# Antibody Fv variants against a DUF2849 domain-containing protein

The binder, an antibody Fv, covers a surface of a DUF2849 domain-containing protein formed by two short strands, the loop between them, and neighboring loops and helices. This surface mixes aliphatic side chains with charged residues and accessible backbone. All structures and binding effects here are computational predictions, not measurements.

Target sequence: MTLQVYTASLLKEGLVAYLCIDTEGSYWSTDLNKAATAETDQAETLKSLAEQAERENIVIAAYAVDVELTENGTRPLENRERIRAYGPTITLPQSSDTKQAIVRAA

Starting Fv: VH: QVQLQQSGAELVKPGASVKLSCKASGYTFTDHGMYWVKQRPGQGLEWIGEIVPRYDWKNFNEKFKSKATLTVDKSSSTAYMQLSSLTSEDSAVYYCTRGKWKAYWGQGTLVTVSA VL: DIQMTQSPASLSVSVGETVTITCRASENIDNELAWYQQKQGKSPQLLVYAASNLYDGVPSRFSGSGSGTQYSLKINSLQSEDFGSYYCQHKDPKSSTFGGGTKLEIK

Modelled complex:
């Protein structure tokens, strides 16, 4: 089953981020495993939220990415997007954790 | 103060459907999501799914994805859960609960599926 | 999905004793964990949120602690009204998992 997430660059931070929805609202996170995943009937909701975040100058260059859910988390189908999400294969120390940025939308 | 008032007990036949309600008061309904939880007699708590009313956004425990349908009526501040194709395994108390951190719980709705 | 292993499954204790209940997550959950008390016939009630924050009105004899994959709920100087069941819950933006529960019985 093919699902979609939305990715963008955080305008102020310059980091790759993914659109998330929790019970408190929508936000952007660098953690792909937190990203809201849409089947076909929910994809317009994600598109609308991503467009709103661009209008509010929270992110730039928002677009949909096809993913699958695996036992190890959300996995982009295209290798380019896996590299963009995870970057180098080297695991960084948690104390340098700029990859955990969270930006709430209005 | 926050209150979640759930609909009354249901006695239903196998194969039928039931629609449970959870009326919220004491807060702005669209500011918080609603979780639904199942508890069979003498057993633990099981997460069914959630709905975020502002976006009509839903997440489900895969076990319940074909069993439960979640909806909201923003004008009445009410969340609904419909359970379909009922079997004896669906006999349980069902709770609605609001919020990620400062969770409030409804009183529960007993559903009894009896042949 | 994240699995939550709660222990012990049941415990028989006397008033005045100290009780510790634990939950282990299958992976790091970054303190995204709540503790609930459920008395028989009642809905669950929040005790602790975000691993260590005591909810308003909950007696100070309750406390939550832990990080990463290991979390605990501690009840100091147990009172007769504390018997019932206790559950941990991990909350993720896309899913949630409860621990199996701990039944606390008064001797």
């Amino acid at each position: 089953m093919t699902l979609q997430v939305y990715t963008a660059s955080l305008l102020k931070e310059g980091l790759v981020a993914y659109l998330c929805i929790d019970t408190e609202g929508s936000y952007w996170s660098t953690d792909l495993n937190k990203a809201a995943t849409a089947e076909t009937d929910q994809a317009e909701t994600l598109k609308s939220l991503a467009e709103q975040a661009e209008r509010e100058n929270i992110v730039i260059a928002a677009y949909a990415v096809d993913v699958e859910l695996t036992e190890n988390g959300t996995r982009p189908l295209e290798n380019r997007e896996r590299i963009r999400a995870y970057g180098p294969t080297i695991t960084l120390p948690q104390s340098s954790d700029t990859k955990q940025a969270i930006v709430r939308a209005a | 103060q926050v209150q979640l008032q759930q609909s009354g007990a249901e006695l239903v036949k196998p194969g039928a459907s039931v629609k449970l309600s959870c009326k919220a008061s004491g807060y702005t309904f669209t500011d918080h999501g609603m979780y639904w939880v199942k508890q069979r007699p003498g057993q633990g708590l099981e997460w069914i799914g959630e709905i975020v009313p502002r976006y009509d956004w839903k997440n489900f425990n895969e076990k319940f994805k074909s069993k439960a349908t979640l909806t909201v009526d923003k004008s009445s501040s009410t969340a609904y859960m419909q359970l379909s194709s009922l079997t004896s395994e669906d006999s349980a108390v069902y709770y609605c609960t609001r919020g990620k951190w400062k969770a409030y719980w409804g009183q529960g709705t007993l559903v009894t599926v009896s042949a | 999905d994240i699995q939550m292993t709660q222990s012990p499954a049941s415990l028989s204790v006397s008033v005045g004793e100290t009780v510790t209940i634990t939950c282990r997550a299958s992976e790091n959950i970054d303190n995204e964990l709540a503790w609930y008390q459920q008395k028989q016939g009642k809905s669950p009630q929040l005790l602790v949120y975000a691993a260590s924050n005591l909810y308003d009105g909950v007696p100070s004899r309750f406390s939550g602690s832990g990080s990463g994959t290991q979390y605990s709920l501690k009840i100091n100087s147990l009172q007769s009204e504390d018997f019932g069941s206790y559950y941990c819950q991990h909350k993720d933006p896309k899913s949630s998992t409860f621990g199996g529960g701990t039944k606390l019985e008064i001797k």

Binder residues are marked HC (heavy chain) or LC (light chain), and numbering is sequential along each chain. In the starting model, HC W57 lies against target I21, A36, T37, A38, Q42, T45 and L46, while HC Y55 covers target I21, G25, S26 and L49. HC H32, G33, Y35, V52 and K100 meet the target's T23–E24 loop. Salt bridges join HC K65 to target E39 and LC E32 to target K34.

Each mutant is built from and compared with the reference, the best design so far, which is initially the starting Fv.

## HC G33N/D56W/W57N

With HC G33N/D56W/W57N in place, the binder is predicted to greatly underperform the reference. No reliable bound structure emerges, so new contacts cannot be assigned. Asparagine lacks the broad nonpolar face of HC W57, and a side chain at HC 33 may disturb glycine's backbone hydrogen bond with target T23.

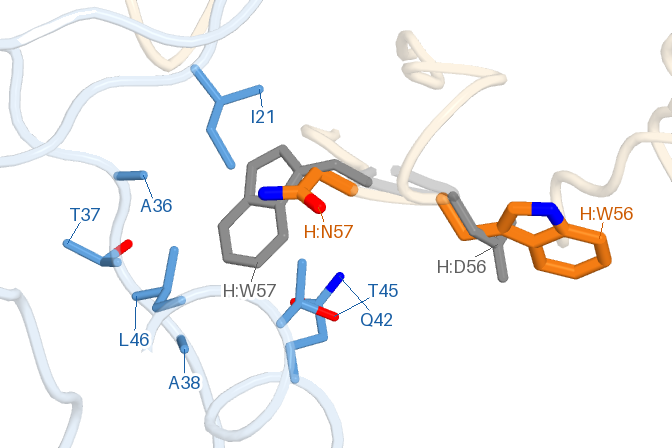
HC W57N/D56W overlaid on the reference pose near target I21, Q42 and L46, with old side chains gray, new ones orange and target residues blue. In every panel, a dashed line is a polar contact in that particular model; a bond that most other predictions lack is treated as absent in the text.

## HC Y55H/W57V and LC K94N

In our computational screen, HC Y55H/W57V with LC K94N is predicted to weaken binding sharply. The Fv cannot be placed with confidence. Shrinking both aromatics probably uncovers target I21, L46 and L49. The effect of replacing LC K94, which hydrogen-bonds to the target A35 backbone, cannot be separated.

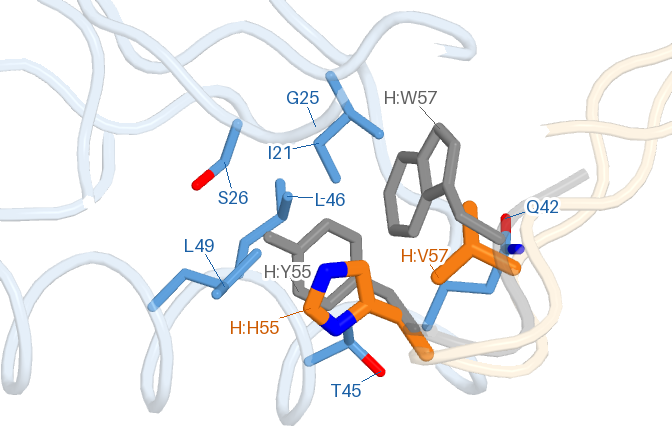
HC W57V/Y55H overlaid on the reference pose near target I21, S26, L46 and L49.

## HC G33E/V52L

Introduced into the reference, HC G33E/V52L produces a large predicted loss in binding. Both original residues contact target T23, and the mutant has no dependable pose. Larger side chains may crowd this loop, and glutamate may also be repelled by target D22 and E24.

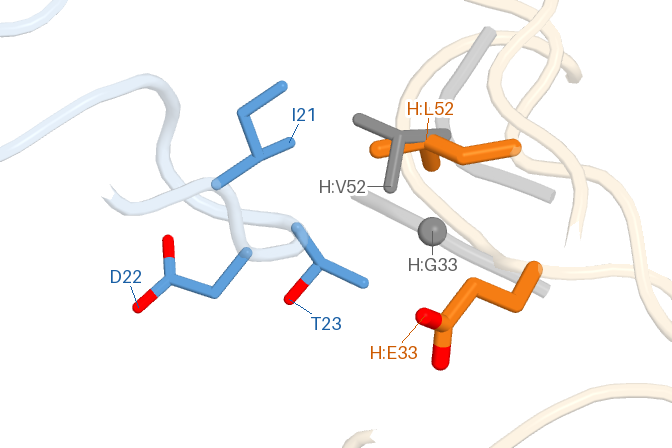
HC V52L/G33E beside target I21, D22 and T23.

## HC V52F/W57F and LC D92E

In simulations of the complex, the HC V52F/W57F plus LC D92E mutant is predicted to bind much less favorably than the reference. Its placement is uncertain. HC 57 stays aromatic and LC D92 only grazes target K34 in the reference, so a bulky ring at HC 52, against target T23, is a plausible but unisolated cause.

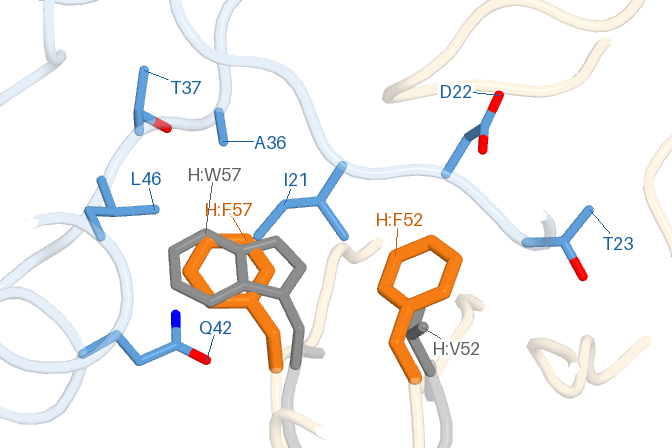
HC W57F/V52F with target I21, T23, A36 and L46.

## HC H32Y/W57V

The binder bearing HC H32Y/W57V is expected to stick to the target far worse than the reference. No credible complex results. Valine probably cannot span the tryptophan's patch, and the hydrogen bond from HC H32 to target E24 is also at risk.

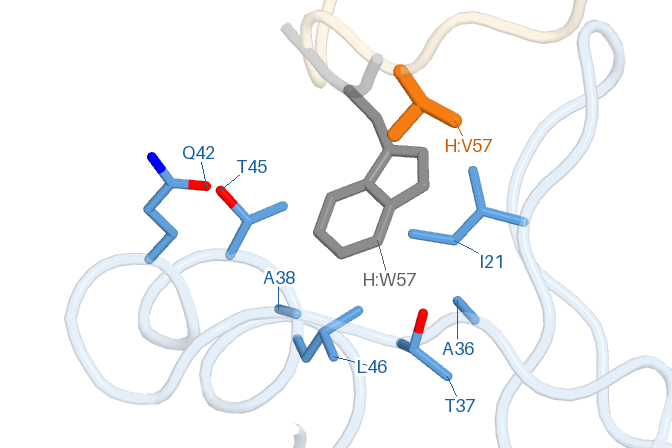
HC W57V facing target I21, A36, Q42 and L46.

## HC D31E and LC D92E/P93I

With HC D31E and LC D92E/P93I, the modelled association seems to deteriorate. LC I93 keeps proline's contact with target K34 and adds target Y27, while the HC K58 backbone gains a hydrogen bond to target Q42. HC 31 stays peripheral, and LC 92 loses its marginal contact with target K34. These contacts do not explain the decline.

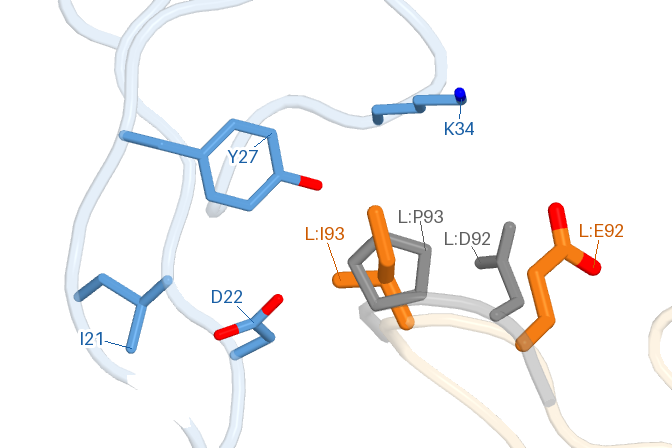
LC P93I/D92E near target I21, D22, Y27 and K34.

## HC Y35H/W57Q/K100Y

With HC Y35H/W57Q/K100Y in place, the binder is computed to fall far short of the reference. Its binding geometry is unresolved. Polar glutamine probably suits target I21 and L46 poorly, although disturbing HC Y35 at target T23 or the HC K100 backbone at target E24 could contribute.

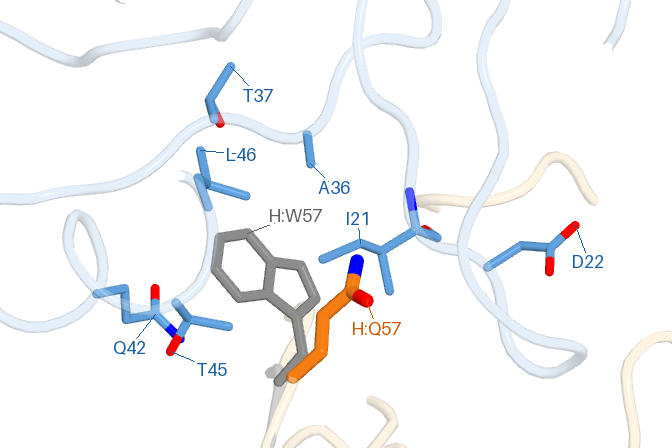
HC W57Q overlaid on the reference pose near target I21, A36, T45 and L46.

## HC G33S/V52I

Our screen predicts that HC G33S/V52I weakens binding severely. HC I52 touches target D22 as well as T23, but HC S33 loses the backbone hydrogen bond with T23. HC H32 also releases target E24, and packing is lost between HC Y35 and target T23 and between HC Y55 and target S26. Even modest added bulk appears to unsettle the fit around this loop.

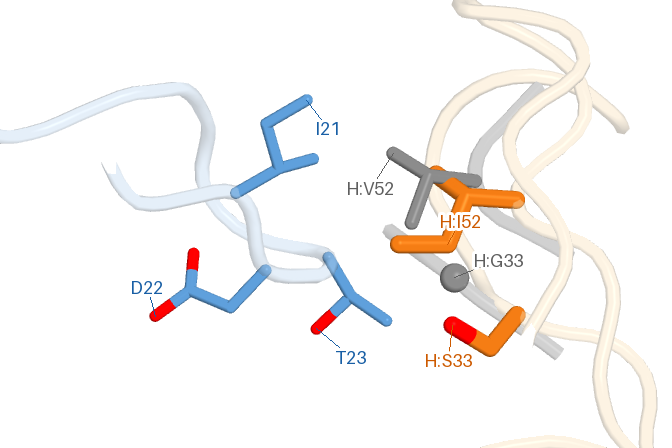
HC V52I/G33S beside target I21, D22 and T23.

## HC Y55I/D56E

Introduced into the reference, HC Y55I/D56E produces a predicted loss in binding. Isoleucine retains target I21 but gives up tyrosine's contacts with target G25, S26 and L49, including a hydrogen bond to the S26 backbone. HC H32 and LC P93 also lose contacts. Since HC 56 still only brushes target Q42, the missing ring is the likelier cause.

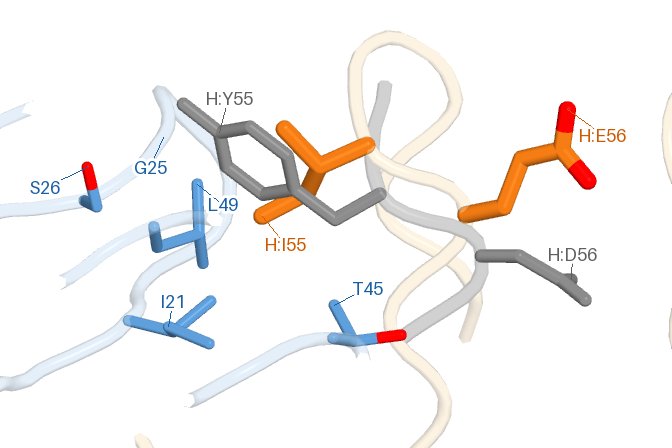
HC Y55I/D56E with target I21, G25, S26 and L49.

## HC W57F and LC P93N

In simulations, the HC W57F plus LC P93N mutant is predicted to bind more favorably than the reference. HC F57 gives up target T37 and A38 but retains I21, A36, Q42, T45 and L46. Where proline only rests on target K34, LC N93 hydrogen-bonds to target Y27 and the backbones of I21 and K34, and contacts D22.

HC R54 and K58 gain hydrogen bonds, while HC H32 and G33 lose theirs. The asparagine's polar network plausibly drives the gain, although neither replacement is tested alone. Both are carried forward.

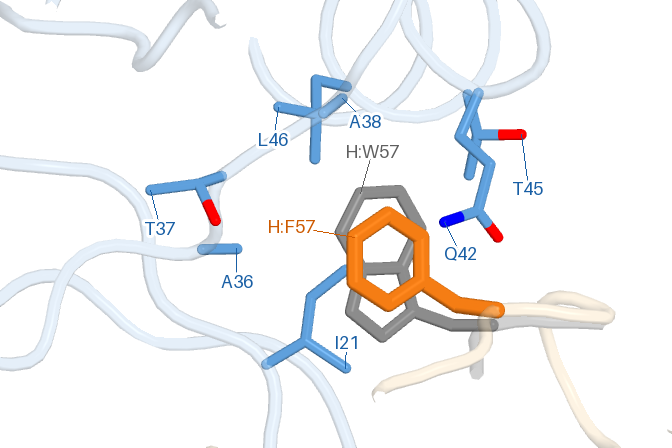
HC W57F facing target I21, A36, Q42, T45 and L46.

## HC Y55N/F57I

The binder bearing HC Y55N/F57I is predicted to stick far worse than the new reference. It adopts no trustworthy pose. Both rings covering target I21 are removed, and the smaller substitutes probably cannot maintain packing out to target L46 and L49.

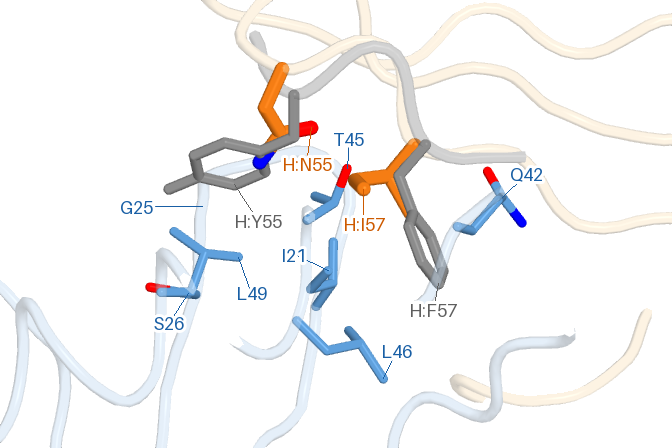
HC F57I/Y55N overlaid on the reference pose near target I21, S26, L46 and L49.

## HC R54K/D56E

With HC R54K/D56E, the modelled association seems to improve. Both replacements conserve charge. HC K54 lacks arginine's hydrogen bond to the target E24 backbone in this model, and HC E56 remains marginal to target Q42, so the contacts leave the gain unexplained. This mutant becomes the reference.

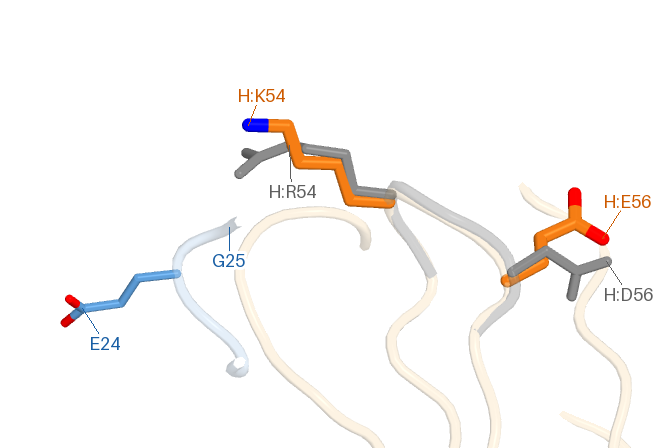
HC R54K/D56E near target E24 and G25.

## HC W101Y/K102G and LC K94N

With HC W101Y/K102G and LC K94N in place, the binder is predicted to outperform the reference. LC N94 sheds lysine's packing against target K34 and A35 but keeps the hydrogen bond to the A35 backbone, suggesting that a short polar residue suffices. LC N93 trades its hydrogen bond with target I21 for packing, and HC Y35 leaves target T23.

HC 101 and 102 make no persistent target contact before or after, so any contribution is presumably indirect. All three replacements are retained.

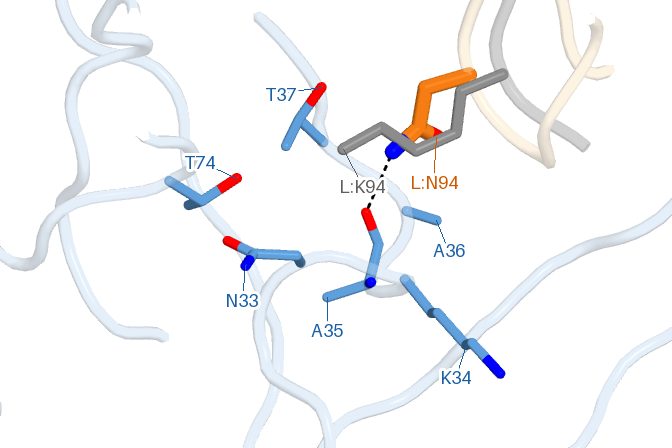
LC K94N beside target N33, K34, A35 and A36.

## HC V52A and LC I29V

In our screen, HC V52A with LC I29V is predicted to weaken binding greatly. HC V52 sits against target I21 in the reference, whereas alanine scarcely reaches it. HC F57 gains contact with target A38, evidently without compensating. LC 29 has no stable target contact in either form, making a gap at HC 52 the likelier explanation.

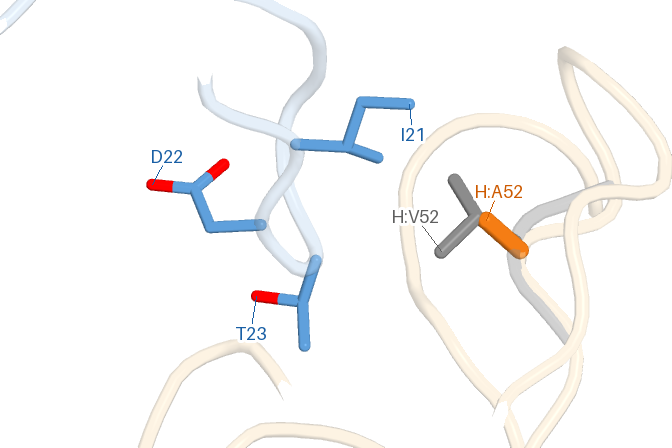
HC V52A beside target I21, D22 and T23.

## HC Y55F/F57D and LC N93D

Introduced into the reference, HC Y55F/F57D with LC N93D produces a large computed loss in binding. No bound arrangement is well supported. HC F55 lacks a hydroxyl for bonding to target S26, HC D57 brings charge to a largely nonpolar patch, and LC D93 would neighbor acidic target D22. Any of these could contribute, and the reference stands.

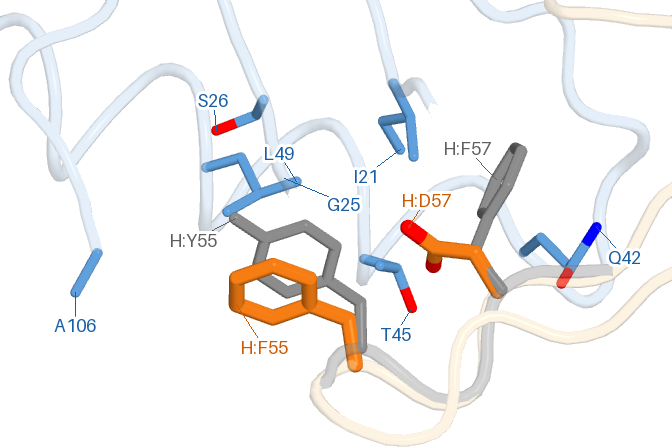
HC Y55F/F57D overlaid on the reference pose near target I21, S26, L46 and L49.

## The resulting design and the target's preferences

The best design combines HC R54K/D56E/W57F/W101Y/K102G with LC P93N/K94N and is predicted to bind far better than the starting Fv. In its confidently modelled interface, hydrogen bonds from HC G33 to target T23 and from HC 54 to the target E24 backbone are present again.

Final Fv: VH: QVQLQQSGAELVKPGASVKLSCKASGYTFTDHGMYWVKQRPGQGLEWIGEIVPKYEFKNFNEKFKSKATLTVDKSSSTAYMQLSSLTSEDSAVYYCTRGKYGAYWGQGTLVTVSA VL: DIQMTQSPASLSVSVGETVTITCRASENIDNELAWYQQKQGKSPQLLVYAASNLYDGVPSRFSGSGSGTQYSLKINSLQSEDFGSYYCQHKDNNSSTFGGGTKLEIK

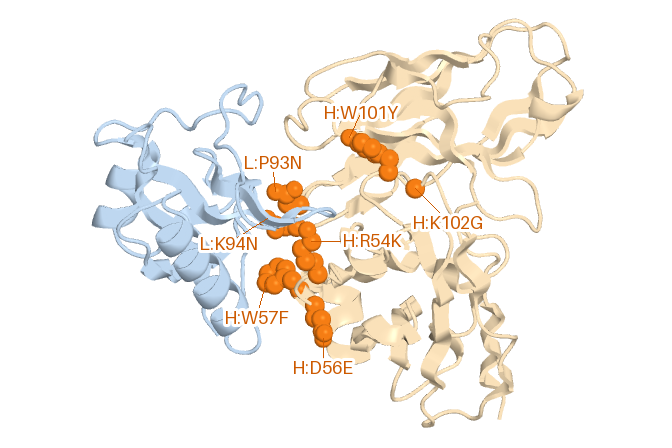
The final complex, with the target pale blue, the binder pale orange and side chains that differ from the start as orange spheres.

The predictions favor aromatic coverage of target I21, L46 and L49. Tyrosine at HC 55 supplies both packing and hydrogen bonding to target S26, while phenylalanine is sufficient at HC 57. Near target I21–T23, they favor glycine at HC 33 and valine at HC 52. Asparagines at LC 93 and 94 suit target Y27 and the K34–A35 backbone, and HC K65 keeps its salt bridge to target E39.

The predictions disfavor nonaromatic residues at HC 55 or 57, added side chains at HC 33, larger or smaller residues at HC 52, and possibly negative charge at LC 93. Because every mutant combines replacements, these preferences for individual positions remain inferences.